Reading a nanobody interface with azurin, mutation by mutation

The nanobody in this post covers a patch of beta strands and adjoining loops on azurin, a small bacterial copper protein. The surface mixes hydrophobic side chains with charged ones and offers exposed backbone for hydrogen bonding.

Azurin sequence: MKIKLWLASTALAFSFNAFAGTCSFDIAVMDALKFSKPSITISKSKCDKVTINLMHIGKLPKTTMGHNWVLTKSTDVEAAALAGQMAGVASNFVLMGDKRIIASTKIIGGGESTSITFDTKMLMTGGGYTYFCSFPGHHYIMKGMFIVNP

Starting nanobody: AVQLQASGGGFVQPGGSLRLSCAASGFTFSKYRMGWFRQAPGKEREFVSAISFSGAFSYYADSVKGRFTISRDNSKNTVYLQMNSLRAEDTATYYCARDNGSEEYRLSDPADYAVWGQGTQVTVSS

Backbone model:
């Protein structure tokens, strides 16, 4: 009497399907009001998480040429930047608890590096998103498009 | 076991060149920034260079900028240091290092690196 183990088929039925992973981006900032890229593009089908690796390749300290990477909806940039300016340097120029902030890094100066990883679940394909530096006055120039594709 | 193994050091005359290699094992190499440091006898360990996760961006100590080039090959788990126009003051033991994996760190601070190679000796003398 040969008993076929149906449990082996059930265990394989609970095998995880291939899923989207973490997509990583190296971004440089410098002794100027610019990011190394004008835009970042992701695919939601490939990227369920995004890691931003920020490296300041300049020489000026964070007190005078500090930069961060802050992601919001494009319509929220000005309001989030001004709220961050009022929150001050102790908050890395990002208002604590600001619901407009999708992700943000600490402020870094020359020879420093920082990273963040954030979930893409709440991002909408074709949505308008902008990343910018929230150091006072930088967001007028220092920004880029964050593009979300299927 | 996490390991870094530096090689390629040697004796060279002033103005010469050397290429250092640092082979990594025991961790996901592409998830870490890498650096080179050096230490001369009687001196503190000093920063030479650091490289971003993908190799797209590099940072140099002023004393080596324009003469040294850091690079990495993530498919070979290796970081390199091409040293050109070598000078007597470049004589040191050279160490490769892996960052501590934290969300924030200083590229030039040895305390922000968690894994160190044994080092390779570079001697520049006429």

Residues are numbered sequentially along each chain, without an antibody numbering scheme. Of the nanobody's binding loops, CDR1 lies near azurin's Met55, CDR2 stretches from its Asp26 to its Lys59, and CDR3 follows its strand from Gly111 to Ser115.

All structures here are computer models, and the effects on binding are predicted from them rather than measured. Each mutant is made from and compared with the reference, the best design so far, beginning with the starting nanobody.

Mutant 1. What does I51W, a larger side chain in CDR2, do? Result: predicted affinity falls sharply. The binder's Ile51 only grazes azurin's Met55, while Trp51 has no lasting contact with the target and the nanobody sits differently. The bulky ring may disturb the loop's shape, so that even a residue with little direct contact can upset the interface.

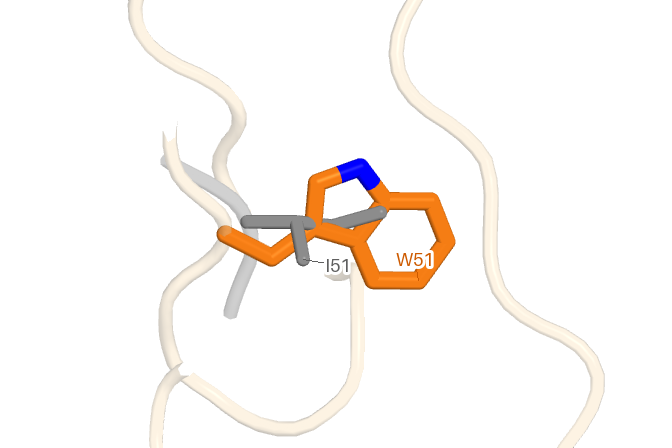
I51W, with the old binder laid onto the new pose, the old side chain gray and the new one orange; target residues, blue in other close-ups, are too distant to be drawn. These views use one predicted model apiece and draw its polar contacts as dashes; the discussion ignores those that don't recur across predictions.

Mutant 2. How does R33I in CDR1 fare? Result: predicted affinity rises, and this mutant becomes the reference. Arg33 rests against azurin's Met55 and Ser113, hydrogen bonding to Ser113 and the backbone of Thr114. Ile33 keeps just the Met55 contact. A compact hydrophobic group plausibly suits the methionine, and arginine's hydrogen bonds may not repay the cost of partly burying its charge.

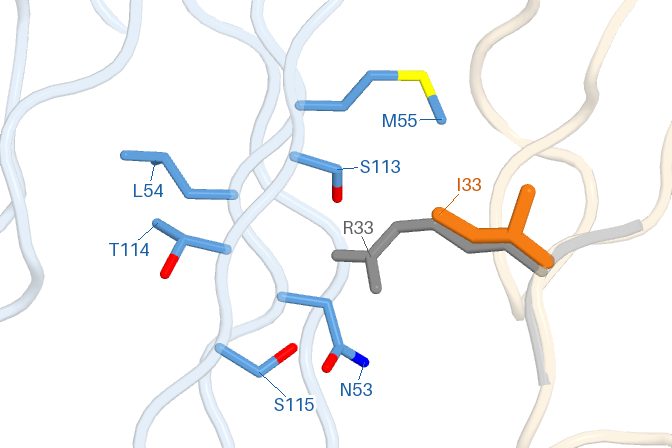
R33I beside azurin's Met55, Ser113 and Thr114.

Mutant 3. What happens with S52H in CDR2? Result: there is a large fall in predicted affinity. Ser52 hydrogen bonds to azurin's Asp26 and sits against Met55. With histidine, the nanobody cannot be placed reliably, so its new contacts are unknown. The ring is probably too large for a space that fits serine's hydroxyl.

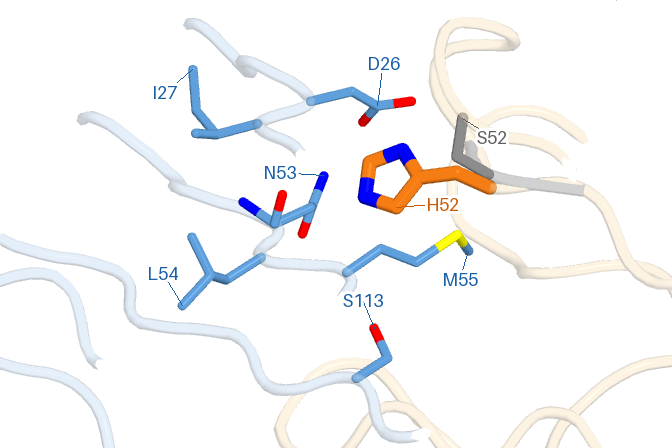
S52H laid onto the reference pose, near azurin's Asp26, Asn53 and Met55.

Mutant 4. And S54D, further along the same loop? Result: predicted affinity falls steeply. Ser54 hydrogen bonds to azurin's Asp26 through both its backbone and its side chain, whereas the mutant has no dependable modelled position. Aspartate would put a negative charge beside another while removing a hydrogen bond donor, a likely reason for the loss.

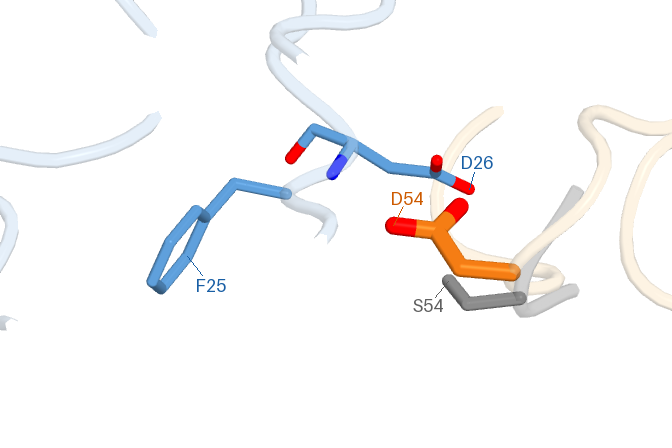
S54D overlaid on the reference pose, with azurin's Phe25 and Asp26.

Mutant 5. What is the effect of I51N, a polar replacement in CDR2? Result: predicted affinity holds about level, and the reference keeps Ile51. Asparagine brushes azurin's Met55 much as isoleucine does, although the binder's Phe53 loses its packing against the target's Asp26. Set beside I51W, this suggests that size matters more than polarity at position 51.

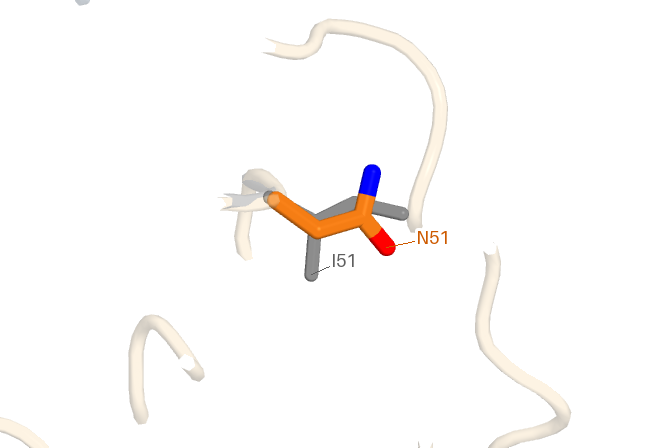
I51N, with no azurin residue near enough to be drawn.

Mutant 6. What follows when R106G removes a CDR3 side chain? Result: predicted affinity falls a long way. The binder's Arg106 lies against azurin's Glu112, while Gly106 only skims Gly111. The binder's Phe53 also stops packing on Asp26, but I51N tolerates that. Likelier causes are the loss of a positive side chain near the glutamate and the extra flexibility glycine gives the loop.

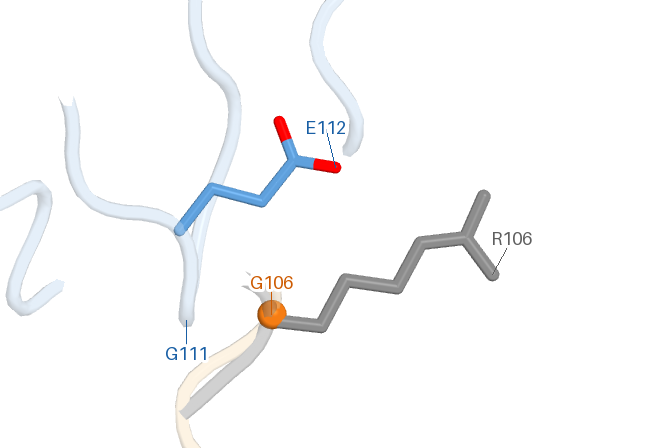
R106G next to azurin's Gly111 and Glu112.

Mutant 7. How does the design respond to F57N in CDR2? Result: predicted affinity falls heavily. Phe57 spreads its ring across azurin's Asp26, Ile27, Ala28 and Ser36. The asparagine mutant yields no trustworthy arrangement of the complex, presumably because a small polar amide cannot cover the same surface.

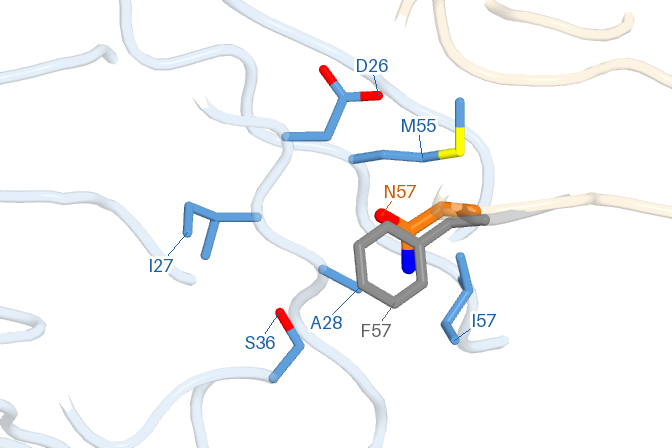
F57N placed on the reference pose, with azurin's Asp26, Ile27, Ala28 and Ser36.

Mutant 8. What about Y59D, at the end of CDR2? Result: predicted affinity falls far below the reference. Tyr59 nestles against azurin's Ile57, Lys59 and Gly111, and with aspartate the binder's placement becomes uncertain. An acid might seem a natural partner for the lysine, but the broad packing surface of the ring appears to be worth more.

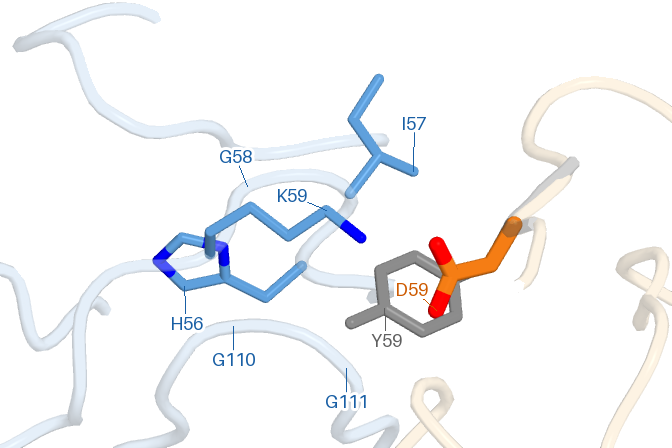
Y59D laid onto the reference pose, among azurin's Ile57, Lys59 and Gly111.

Mutant 9. What comes of E104Y, which trades an acid for an aromatic ring in CDR3? Result: predicted affinity rises, and the new reference carries both R33I and E104Y. Glu104 forms a salt bridge with azurin's Lys106 but also sits near the like charge of Glu112. Tyr104 packs against Lys106, Ile108 and Glu112, and hydrogen bonds to that glutamate. Relief from repulsion and broader packing seem to outweigh the lost salt bridge.

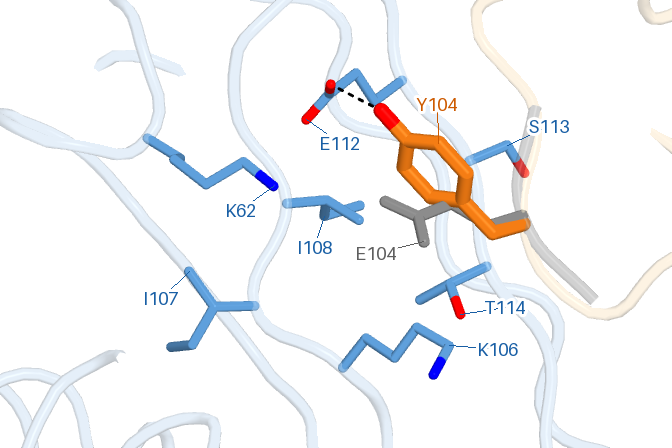
E104Y with azurin's Lys106, Ile108 and Glu112.

Mutant 10. Where does L107K in CDR3 lead? Result: a steep fall in predicted affinity. Leu107 fits against azurin's Met55, Gly111, Glu112 and Ser113, and its backbone hydrogen bonds to that of Gly111. No reliable complex emerges with lysine. Despite the nearby glutamate, this spot probably needs a nonpolar side chain, since shielding a charge from water is costly.

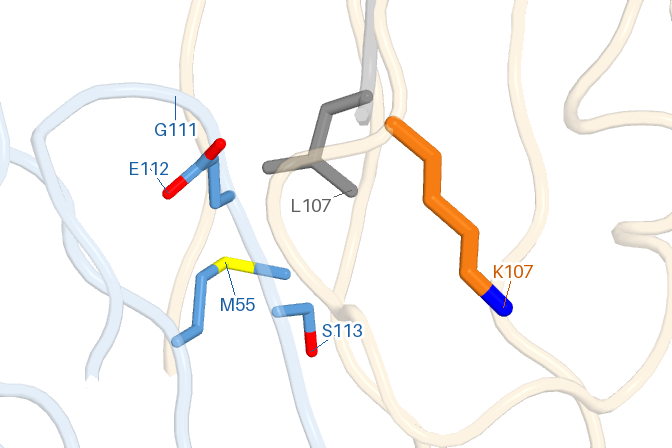
L107K overlaid on the reference pose, with azurin's Met55 and Gly111 to Ser113.

Mutant 11. What does trimming CDR1 with I33V do? Result: predicted affinity is essentially unchanged, so Ile33 stays. In the current reference, isoleucine makes only glancing contact with azurin's Met55 and Ser113, and valine just brushes Met55. The earlier gain from R33I may therefore owe more to removing arginine than to an exact hydrophobic fit.

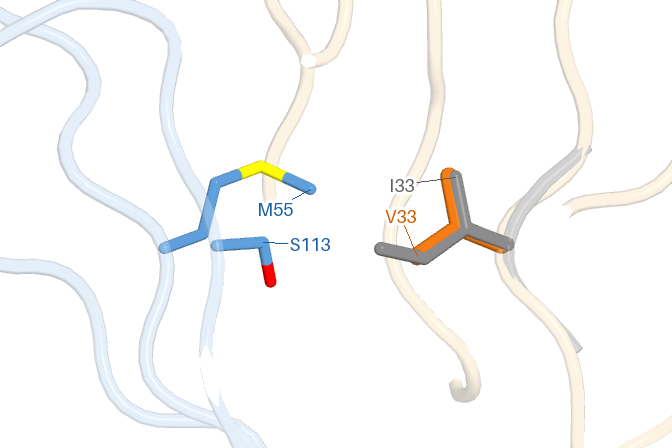
I33V near azurin's Met55 and Ser113.

Mutant 12. How does R106N in CDR3 compare? Result: predicted affinity falls. In this reference Arg106 only lightly touches azurin's Gly111 and Glu112, and Asn106 retains just the faint Gly111 contact. The binder's Tyr104 also loses its packing against the target's Lys106. With glycine and asparagine both faring worse, arginine may help through its charge or by supporting the shape of CDR3.

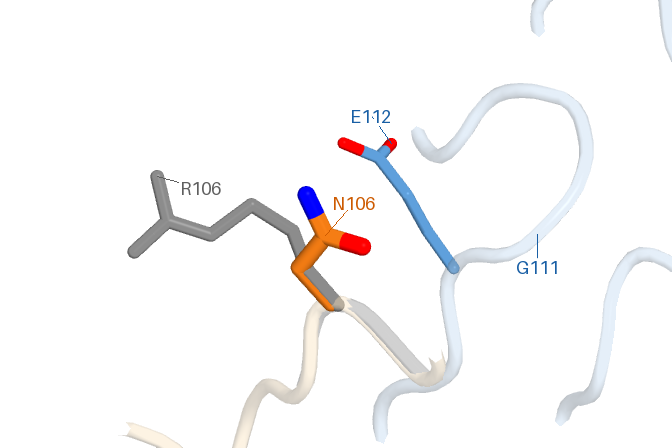
R106N beside azurin's Gly111 and Glu112.

Mutant 13. What happens when F57H puts a different ring in CDR2? Result: predicted affinity falls sharply. Phenylalanine's contacts with azurin's Asp26, Ile27, Ala28 and Ser36 give way to a complex too uncertain to interpret. Histidine is flat and aromatic but smaller and more polar, which suggests that a ring alone is not enough.

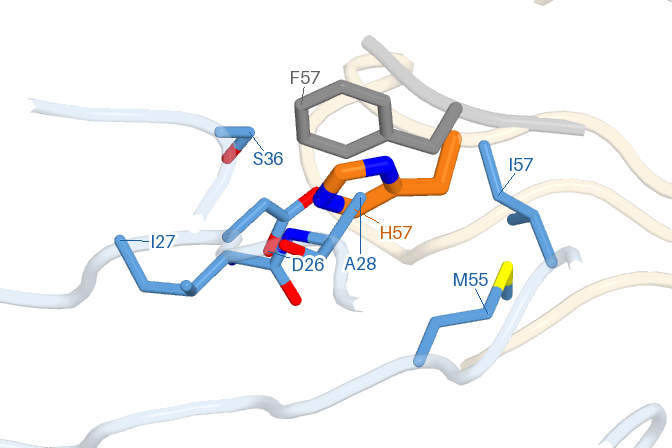
F57H set on the reference pose, with azurin's Asp26, Ile27, Ala28 and Ser36.

Mutant 14. What is the effect of Y104F, which removes a hydroxyl from CDR3? Result: predicted affinity hardly moves, and the reference retains Tyr104. Phe104 still packs against azurin's Lys106, Ile108 and Glu112 but cannot make the hydrogen bond to Glu112. This comparison isolates the hydroxyl and implies that it adds little, leaving the ring and the removal of negative charge as the likely benefits of E104Y.

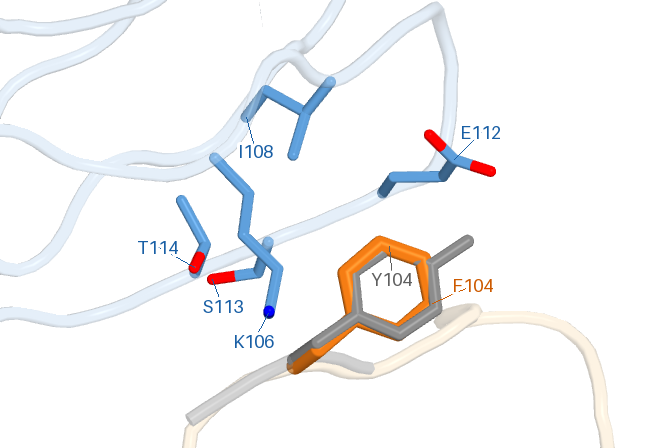
Y104F alongside azurin's Lys106, Ile108 and Glu112.

Mutant 15. How does F57R, a long, positive side chain in CDR2, perform? Result: the fall in predicted affinity is large. Arginine could in principle pair with azurin's Asp26, one of the residues Phe57 covers, but the mutant finds no convincing position on the target. Together with asparagine and histidine, it points to a need for a broad hydrophobic face here.

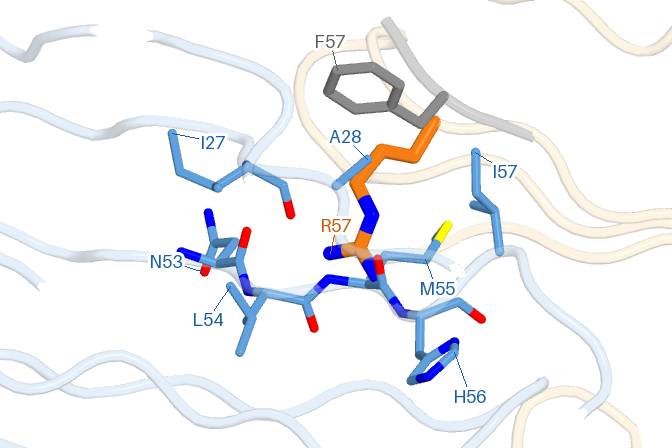
F57R laid onto the reference pose, near azurin's Ile27, Ala28, Met55 and Ile57.

Mutant 16. What does L107P do in CDR3? Result: predicted affinity falls drastically. Leucine packs between azurin's Met55 and the Gly111 to Ser113 strand, whereas the proline mutant cannot be positioned with confidence. Proline has less reach, restricts the backbone and lacks an amide hydrogen, so it may disrupt both that packing and the backbone hydrogen bond to Gly111.

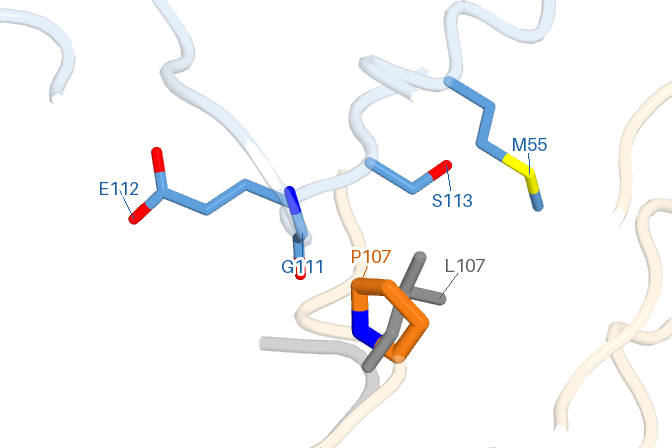
L107P placed on the reference pose, with azurin's Met55 and Gly111 to Ser113.

Mutant 17. What about Y105I, a branched side chain in place of a CDR3 ring? Result: predicted affinity rises, and the mutation joins the reference. Tyr105 leans on azurin's Ser113 and pairs with it backbone to backbone. Ile105 keeps the backbone hydrogen bond and loses the packing, so the contacts do not explain the gain. One possibility is that isoleucine, which favors extended strands, steadies the pairing.

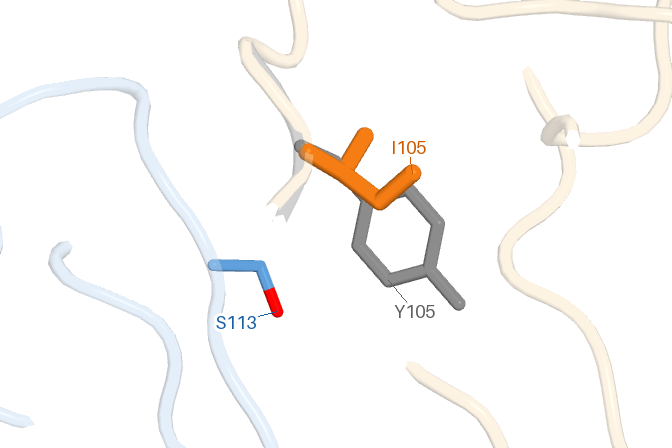
Y105I next to azurin's Ser113.

The best design overall combines R33I, E104Y and Y105I, and its predicted affinity is far above that of the starting nanobody. Its interface is modelled with confidence, though whether it really binds is unknown.

Final nanobody: AVQLQASGGGFVQPGGSLRLSCAASGFTFSKYIMGWFRQAPGKEREFVSAISFSGAFSYYADSVKGRFTISRDNSKNTVYLQMNSLRAEDTATYYCARDNGSEYIRLSDPADYAVWGQGTQVTVSS

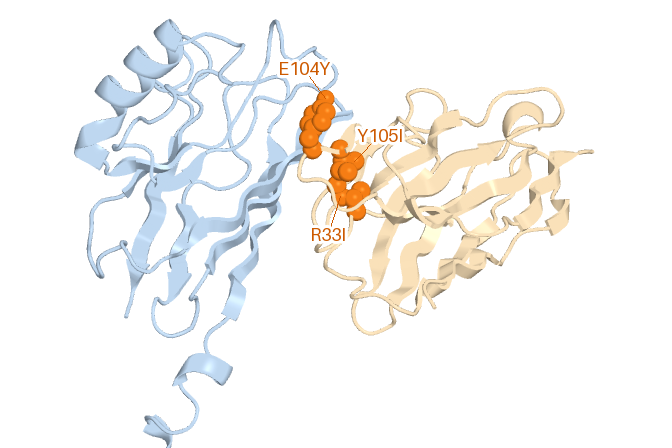
The whole final complex, with azurin pale blue, the nanobody pale orange and the side chains changed by R33I, E104Y and Y105I as orange spheres.

So what does this azurin surface want from a binder? In CDR2, the predictions favor small hydrogen bond donors, Ser52 and Ser54, facing the target's Asp26. Beside them they favor broad rings, with Phe57 over azurin's Ile27 and Ala28, and Tyr59 against its Ile57 and Lys59. The binder's Phe53 and framework residues Tyr60 and Asp62 also make contacts, but no mutant tests them.

In CDR3, the favored design pairs its backbone at positions 103, 105 and 107 with azurin's Ser115, Ser113 and Gly111. The predictions prefer tyrosine or phenylalanine at binder position 104, isoleucine over tyrosine at 105, arginine at 106, and leucine at 107 against the target's Met55. In CDR1, a modest hydrophobic residue, isoleucine or valine, suits position 33.

The same predictions argue against bulk at binder positions 51 and 52, acids near azurin's Asp26 or Glu112, polar or charged replacements for the binder's Phe57, Tyr59 and Leu107, glycine at 106 and proline at 107. On this surface, a side-chain hydrogen bond or salt bridge can be worth giving up when the charge that makes it fits its surroundings poorly.